Substitutions in an antibody Fv directed at a transposase

This site on the transposase posed a problem of mixed chemistry: a binder had to cover a largely nonpolar helix while accommodating the charges and exposed backbone of neighbouring loops. All structures and binding effects were computed rather than measured.

Target: MIRIDSIWLATELMDMRAGTETALARVIAVFGAAKPHCAYLFANRRATRMKVLVHDGFGIWLAARRLNQGKFHWPGIRHGSEMQLDIEQLQALVLGLPWQRAGSSGAITRL

Starting Fv: VH: EVQLVQSGPELKKPGASVKVSCKASGYTFTYFAINWVRQAPGQGLEWMGWIIDDLDKTTYADDFKGRFVFSLDTSVSTAYLQISSLKAEDTAVYYCERPGPNSNWGQGTLVTVSS VL: DIQVTQSPSSLSASVGDRVTITCITSTDIGSFLNWYQQKPGKVPKLLISGASNLRPGVPSRFSGSGSGTDFTLTISSLQPEDVATYYCLQFYGDPSTFGQGTKVEIK

This is the structural model for those sequences.
């Protein structure tokens, strides 16, 4: 089974035609490293497609995802160049749901 | 504290070889890339390529394929740039960098090639 | 290779002036652009990552903007310690490429 310890999102956008080696170069350029047991997430400009580069401790692989409807809630560049996600945030992100704490469902009741 | 400490200046004749070292400390050396950047006297920065140990990956910009070789010695957390068959136009300061959001640069190594 | 055209090549301004430096790329690079500062006789320093992300310890008078092909570094109020050459670097394509640099001086 693949073990992933950390999930990293880049706010910089990627051309979804990028192959594994191009995606790796982007991970290195953004994060300085591609650490074992880490996943690195990128989206296209329209946030209709995303890619995940995974280092599983034995090698790297690249997964692509698109939604039948809607788009991914990708943070803008003002949130920094990268963000770390937990599993719940990733699950919401990949379903095209809001996943950041501010402005999430239920947040309006306490503002 | 991340530090990159490079070897001292070199004076060489055309046709010789040089090996510049870049000793890293303060982080997990094998997981991070090392970039190499050249700056000829009075000129701008020129991106040469990068190397990373964990993935056994080395990439060179086109102008640096051939005589320029990046290598690593993980036992001493040190990156190397070797330049063979030195030419006068290789005279420059050579920088190593750990790229990423917490970018850190070595102090640079002046390599002078003159007859 | 992705061409990066930086302008102006040099400028001279007074303390307190607003300074603007631009980089234009030959293709859409998203936000994969960094800004570096190199003071005379010093090593380069990353000021801004990902087009607009000010690095810790960099004075707030520095800001970056742009995406796609047009990028701007702004110094809102030039200070004497800002005398340097400024470089952009695109890291969308392989290889990465620096702009030619912009030398900033105080008149």
């Amino acid at each position: 089974m693949i073990r992933i310890d950390s999930i990293w999102l880049a706010t910089e956008l990627m051309d979804m035609r990028a192959g594994t080696e191009t995606a790796l170069a982007r991970v290195i350029a953004v994060f300085g490293a591609a650490k074992p047991h880490c996943a690195y997430l990128f989206a296209n400009r329209r946030a209709t497609r995303m890619k995940v580069l995974v280092h599983d401790g034995f090698g790297i692989w690249l997964a692509a995802r698109r939604l039948n409807q809607g788009k991914f809630h990708w943070p803008g560049i003002r949130h920094g160049s990268e963000m770390q996600l937990d599993i719940e945030q990733l699950q919401a992100l990949v379903l095209g749901l809001p996943w950041q704490r501010a402005g999430s469902s239920g947040a309006i009741t306490r503002l | 504290e991340v530090q990159l400490v490079q070897s001292g200046p070199e004076l060489k004749k055309p046709g010789a070889s040089v090996k510049v070292s870049c000793k890293a400390s303060g982080y997990t050396f094998t997981y991070f890339a090392i970039n190499w950047v050249r700056q000829a006297p009075g000129q701008g920065l020129e991106w040469m390529g990068w190397i990373i140990d964990d993935l056994d990956k080395t990439t060179y910009a086109d102008d640096f394929k051939g005589r320029f070789v990046f290598s690593l010695d993980t036992s001493v957390s040190t990156a190397y740039l070797q330049i063979s068959s030195l030419k006068a136009e290789d005279t420059a300061v050579y920088y190593c960098e750990r790229p990423g959001p917490n970018s850190n640069w070595g102090q640079g190594t002046l390599v002078t090639v003159s007859s | 290779d992705i061409q990066v055209t930086q302008s102006p090549s040099s400028l001279s301004a007074s303390v307190g002036d607003r300074v603007t430096i631009t980089c234009i790329t030959s293709t859409d690079i998203g936000s994969f652009l960094n800004w570096y500062q190199q003071k005379p006789g010093k090593v380069p320093k990353l000021l801004i990552s990902g087009a607009s992300n000010l690095r810790p310890g960099v004075p707030s008078r520095f800001s970056g903007s742009g995406s796609g092909t047009d990028f701007t570094l702004t110094i809102s109020s030039l200070q004497p310690e800002d005398v340097a050459t400024y470089y952009c670097l695109q890291f969308y394509g392989d290889p990465s490429t620096f702009g030619q640099g912009t030398k900033v001086e105080i008149k």

The prefixes H: and L: mark the antibody's heavy and light chains, each numbered sequentially; unprefixed residues belong to the target. Each step modified the running best, and substitutions were retained only where stated.

Step 1. H:Y31D, H:D54S and L:F91V replaced a tyrosine against Lys35 and Pro36, an aspartate hydrogen-bonded to His55, and a phenylalanine on Ala29. With these substitutions, predicted binding improved, and all were retained. H:Asp31 and H:Ser54 both hydrogen-bonded to the Ala34 backbone, which may have anchored their loops, while L:Val91 still covered Ala29.

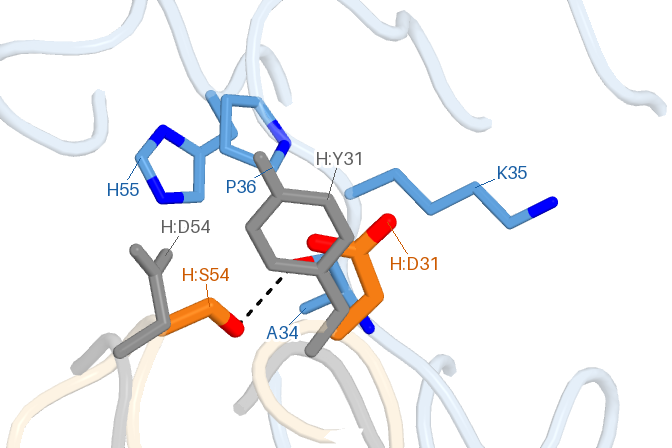
H:Y31D and H:D54S near Ala34, Lys35 and His55, with old side chains gray, new ones orange and target residues blue. Here and below, any dashes link polar atoms that lie close in one sampled model; the text counts only contacts that most of the models share.

Step 2. L:F32L, L:G50R and L:R55Q altered a ring spanning Glu12, Leu13 and the helix, a glycine hydrogen-bonded to Glu12, and an arginine grazing Ser81. Swapping them in left predicted binding about equal. L:Arg50 formed a salt bridge with Glu82, perhaps offset by L:Leu32 losing Leu13 and Val30.

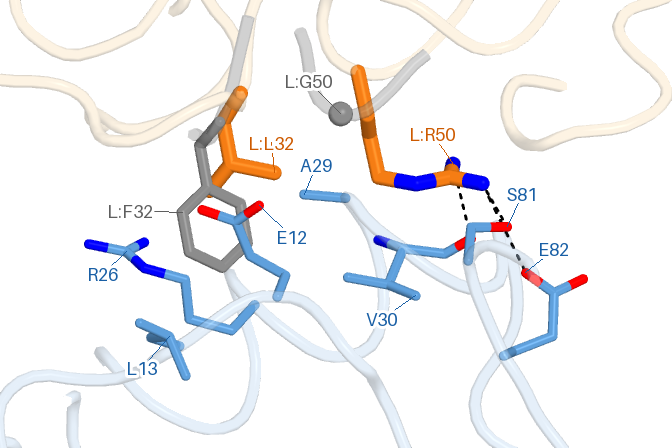
L:F32L and L:G50R near Glu12, Val30 and Glu82.

Step 3. H:D31W and H:L55I replaced an aspartate against Lys35 and a leucine touching Leu24, Ala34 and Ile60. Versus the running best, the pair was predicted to bind better and was retained. H:Trp31 kept the backbone bond to Ala34 and covered Lys35 and Pro36, whose nonpolar surfaces plausibly suited a broad ring. H:Ile55 still met Leu24 and Ile60.

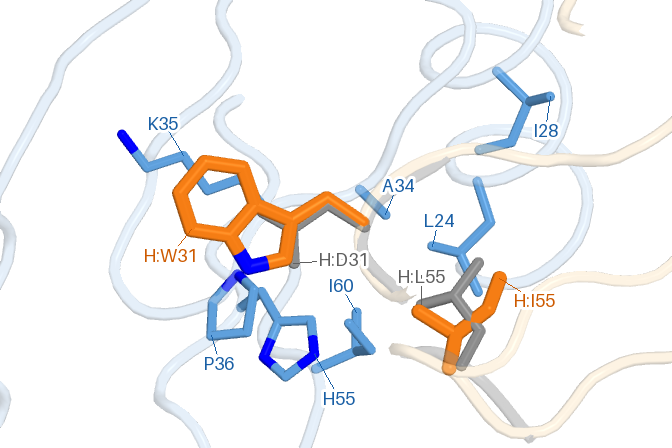
H:D31W and H:L55I near Leu24, Lys35, Pro36 and Ile60.

Step 4. L:S31N and L:F32G changed a serine skimming Glu12 and the ring lying across Glu12, Leu13, Arg26, Ala29 and Val30. With both, modelled binding improved, and they were carried forward. L:Gly32 gave up most of that contact, but L:Asn31 hydrogen-bonded to the Thr11 and Leu13 backbone. Removing the ring may have let the loop settle there.

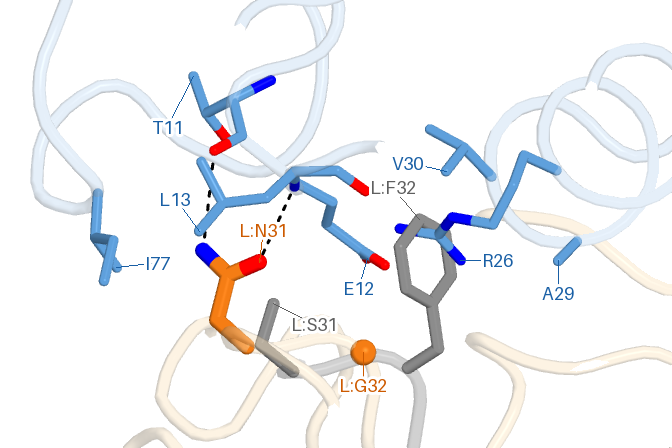
L:S31N and L:F32G near Thr11, Glu12, Leu13 and Arg26.

Step 5. L:N31S and L:V91F reverted that asparagine and a valine that touched Ala29 and bonded through its backbone to Arg26. Swapping them in gave a weaker predicted binder. L:Ser31 bonded to Glu12 instead of Thr11 and Leu13, and L:Phe91 kept Ala29 but lost the Arg26 bond. Either loss could have contributed.

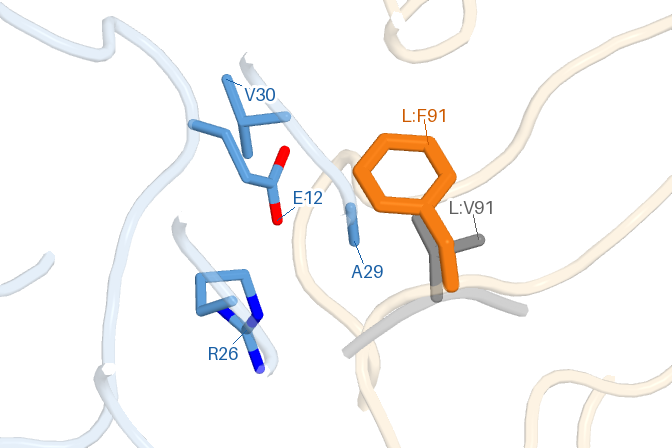
L:V91F near Arg26, Ala29 and Val30.

Step 6. H:S54M and H:G100S replaced a serine bonded to Ala34 and His55 and a glycine lightly touching Ile28 through Gly32. Versus the running best, this variant was predicted to bind worse. H:Met54 lay against Pro36 and His55, while H:Ser100 gained nothing. Losing the hydroxyl that bonded to Ala34 was a plausible cost.

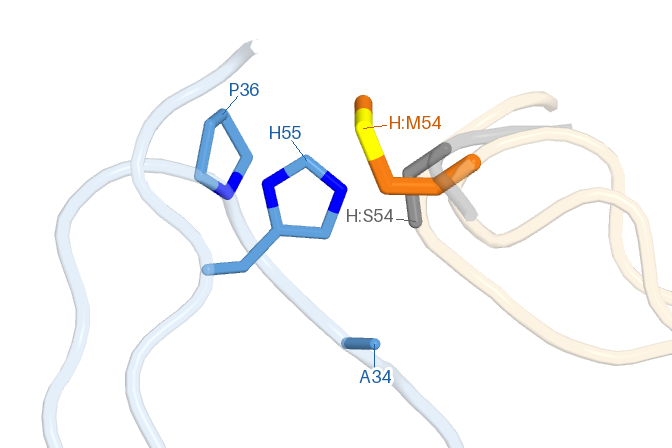
H:S54M near Ala34, Pro36 and His55.

Step 7. H:G100L and L:D28N changed the same glycine and an aspartate salt-bridged to Arg45. With these, predicted binding weakened sharply. L:Asn28 had no stable contact, and H:Leu100 met Phe31 and Gly32 while H:Pro101 lost Phe31 and Glu82. Both crowding and the missing charge may have mattered.

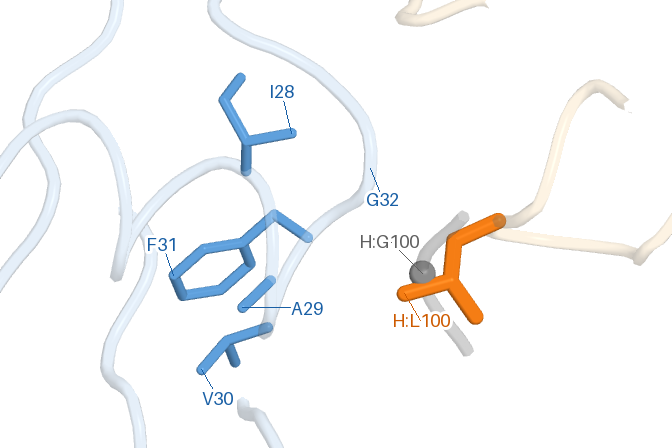
H:G100L beside Ile28 through Gly32.

Step 8. H:P101I and L:D94Y replaced a proline against Phe31 and Glu82 and an aspartate on Ala25. Swapping them in left a roughly equal predicted binder. H:Ile101 touched Val30 and Ser81 and made backbone bonds to Ala29 and Val30, apparently an even trade. L:Tyr94 stayed on Ala25.

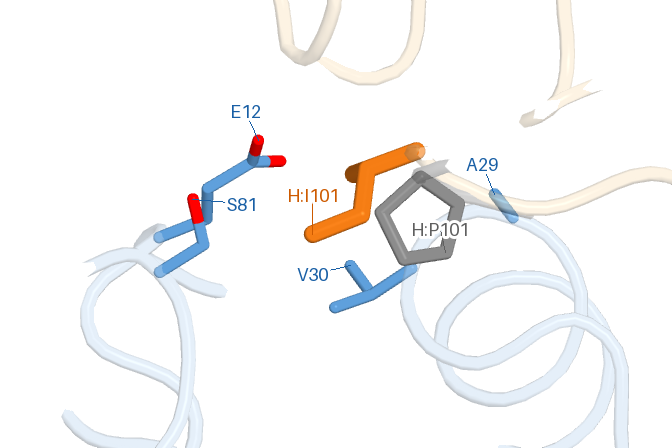
H:P101I near Ala29, Val30 and Ser81, with the old binder overlaid on the new pose.

Step 9. H:S54T and H:P99Y altered the serine bonded to Ala34 and His55 and a proline grazing Ile28 and Gly32. Versus the running best, computed binding was worse. H:Tyr99 gained helix contacts, but H:Thr54 lost the Ala34 bond and L:Tyr92 no longer rested on Met14 and Asp15. These losses may have outweighed the gain.

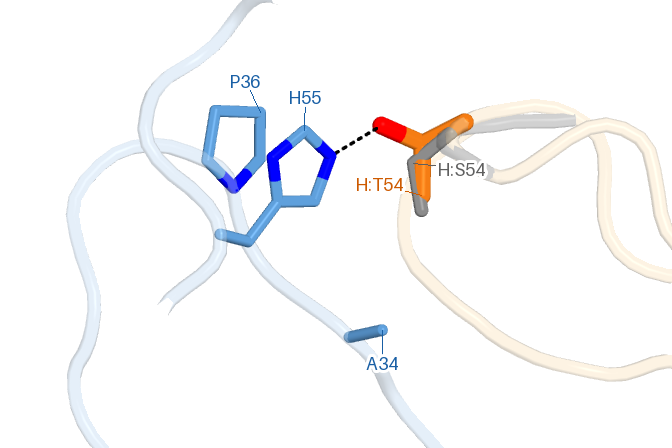
H:S54T near Ala34, Pro36 and His55.

Step 10. H:W31Y, H:D53S and L:G32F replaced the tryptophan over Lys35 and Pro36, an aspartate without lasting target contact, and a glycine skimming Glu12 and Arg26. With all three, predicted binding fell greatly. Contacts at both heavy-chain positions were unchanged. L:Phe32 returned to the helix while H:Ala33 lost Ile28 and H:Trp50 lost Ala25, suggesting that the ring disturbed the heavy chain's fit.

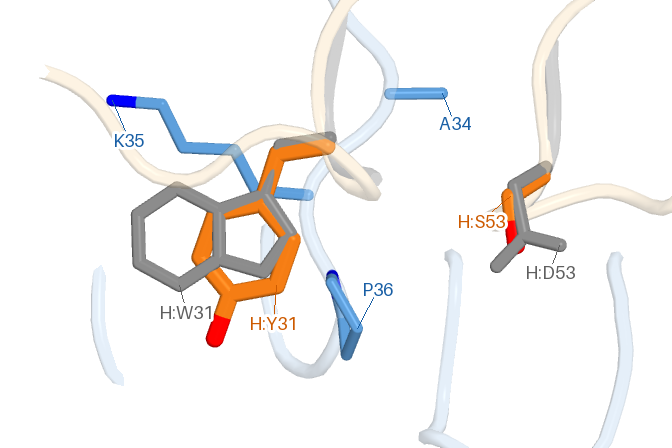
H:W31Y and H:D53S with Ala34, Lys35 and Pro36.

Step 11. H:A33T, L:V91Y and L:Y92S changed residues touching, respectively, Ile28 and Gly32; Arg26 and Ala29; and Met14, Asp15 and Arg26. Swapping them in gave a far weaker predicted binder. H:Thr33 kept its contacts and L:Tyr91 reached Glu12, but L:Ser92 only brushed Arg26 and L:Asn31 lost its bonds to the target backbone. The hold on that target loop had probably loosened.

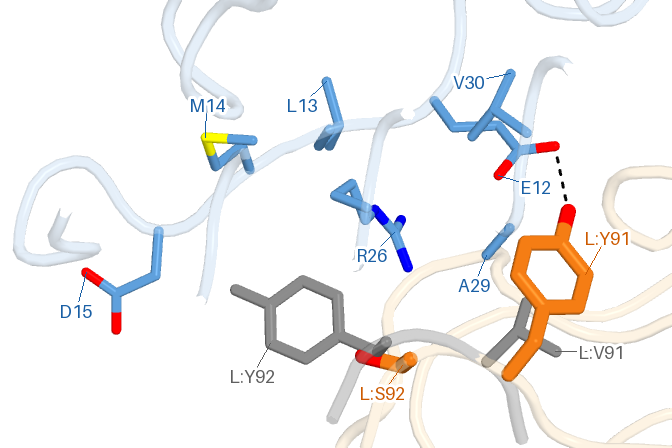
L:V91Y and L:Y92S near Glu12, Met14, Asp15 and Arg26.

Step 12. H:F32P and H:S54D replaced a ring against Gly32, Ala33 and Lys35 and the serine bonded to Ala34 and His55. Versus the running best, predicted binding was far worse. The pose shifted, H:Pro32 only grazed Trp8 and Glu82, H:Asp54 disengaged, and H:Trp31 lost Ala34 through Pro36. Proline may have distorted the first heavy-chain loop.

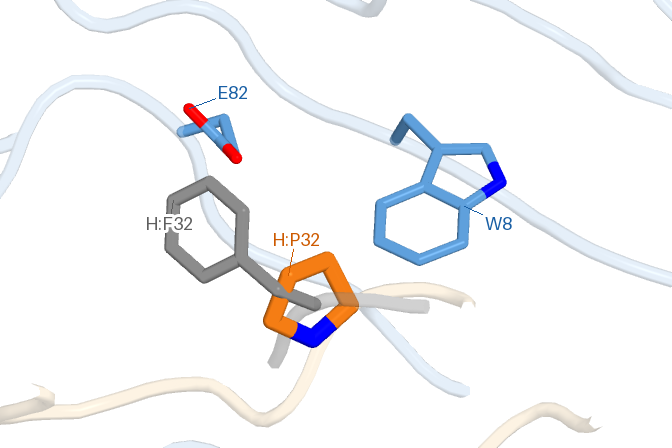
H:F32P with Trp8 and Glu82, the old binder overlaid on the new pose.

Step 13. H:W50F and L:Y92D altered a tryptophan on Ala25 and Ile28 and the tyrosine over Met14, Asp15 and Arg26. With this pair, modelled binding weakened. H:Phe50 kept only Ile28, and L:Asp92 formed a salt bridge with Arg26, which apparently did not repay the lost aromatic surface.

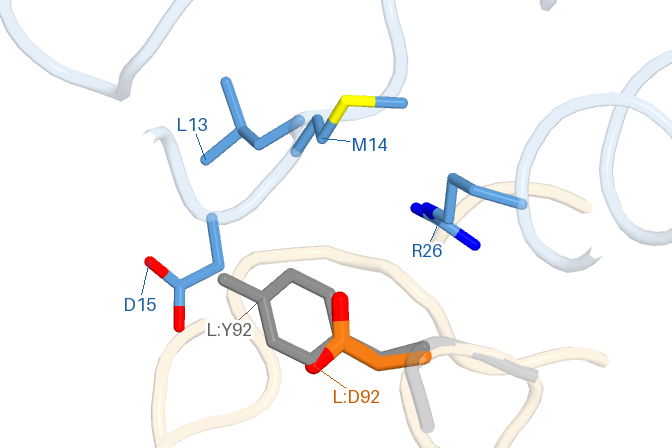
L:Y92D near Met14, Asp15 and Arg26.

Step 14. H:W31I, H:G100V and L:D94Y replaced the tryptophan over Lys35 and Pro36, the glycine at the helix end, and the aspartate on Ala25. Swapping them in left a much weaker predicted binder. The complex could not be modelled reliably, so contacts offered no explanation.

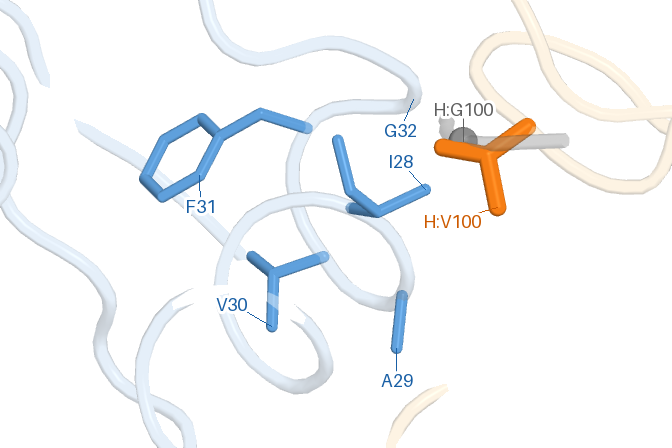
H:G100V with Ile28 through Gly32.

Step 15. H:I55V and L:S49N changed an isoleucine against Leu24, Ala34 and Ile60 and a framework serine in slight contact with Glu12 and Ser81. Versus the running best, the pair was predicted to bind better and was retained. L:Asn49 hydrogen-bonded to Ser81, and H:Val55 met Leu24 and His55. H:Trp50 and H:Lys57 also reached Leu24, possibly because valine left them room.

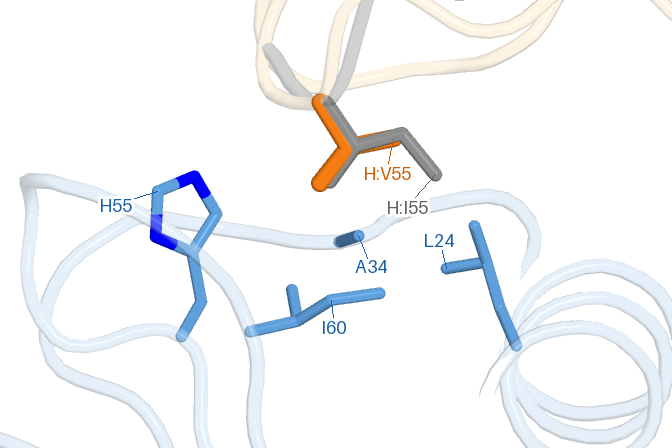
H:I55V near Leu24, His55 and Ile60.

Step 16. L:N31S and L:V91L replaced the asparagine bonded to Thr11 and Leu13 and the valine at Arg26 and Ala29. With these, predicted binding held about steady. L:Ser31 lost those bonds, whereas L:Leu91 kept valine's contacts. This suggested that phenylalanine, rather than serine, had been the larger liability in step 5.

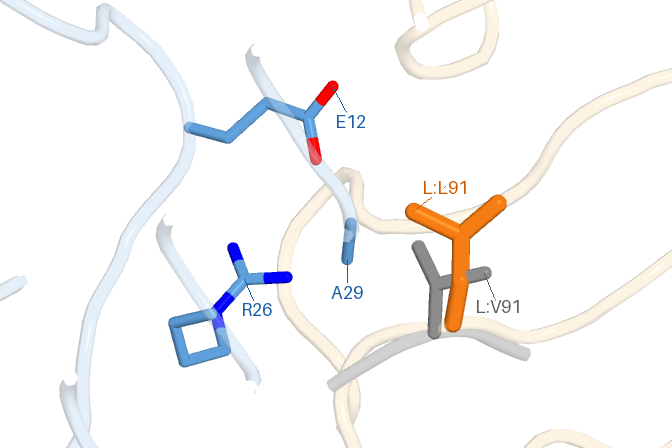
L:V91L near Glu12, Arg26 and Ala29.

The best design was that of step 15, which was predicted to bind far better than the starting Fv, with a confidently modelled interface. It carried H:Y31W, H:D54S, H:L55V, L:S31N, L:F32G, L:S49N and L:F91V.

Final Fv: VH: EVQLVQSGPELKKPGASVKVSCKASGYTFTWFAINWVRQAPGQGLEWMGWIIDSVDKTTYADDFKGRFVFSLDTSVSTAYLQISSLKAEDTAVYYCERPGPNSNWGQGTLVTVSS VL: DIQVTQSPSSLSASVGDRVTITCITSTDIGNGLNWYQQKPGKVPKLLINGASNLRPGVPSRFSGSGSGTDFTLTISSLQPEDVATYYCLQVYGDPSTFGQGTKVEIK

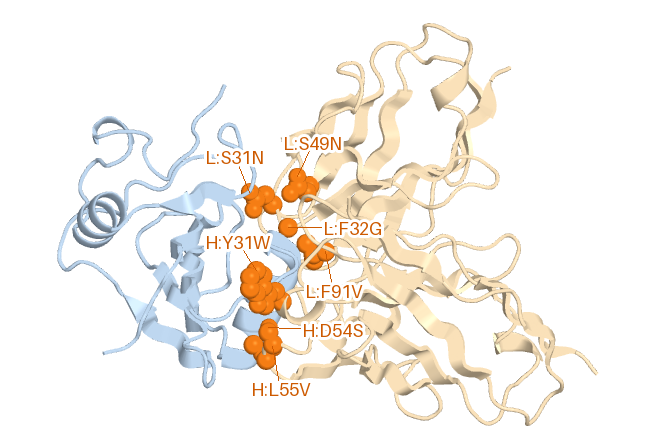
The final complex, with the target pale blue, the binder pale orange and side chains differing from the start as orange spheres.

Because substitutions always came in groups, individual preferences remained inferences. The predictions favoured large aromatics at H:31 over Lys35 and Pro36, at H:50 on the helix, and at L:92 beside Met14 and Asp15. They favoured compact aliphatic residues at H:55 against Leu24 and at L:91 against Ala29. Small polar groups suited the edges, notably serine at H:54 for the Ala34 backbone and asparagine at L:49 for Ser81; asparagine at L:31 appeared more dispensable. The best design also kept salt bridges from L:Asp28 to Arg45 and from H:Lys57 to Glu21. The predictions argued against aromatics at L:32 and L:91, proline in place of H:Phe32, and enlarging H:Gly100 at the helix end.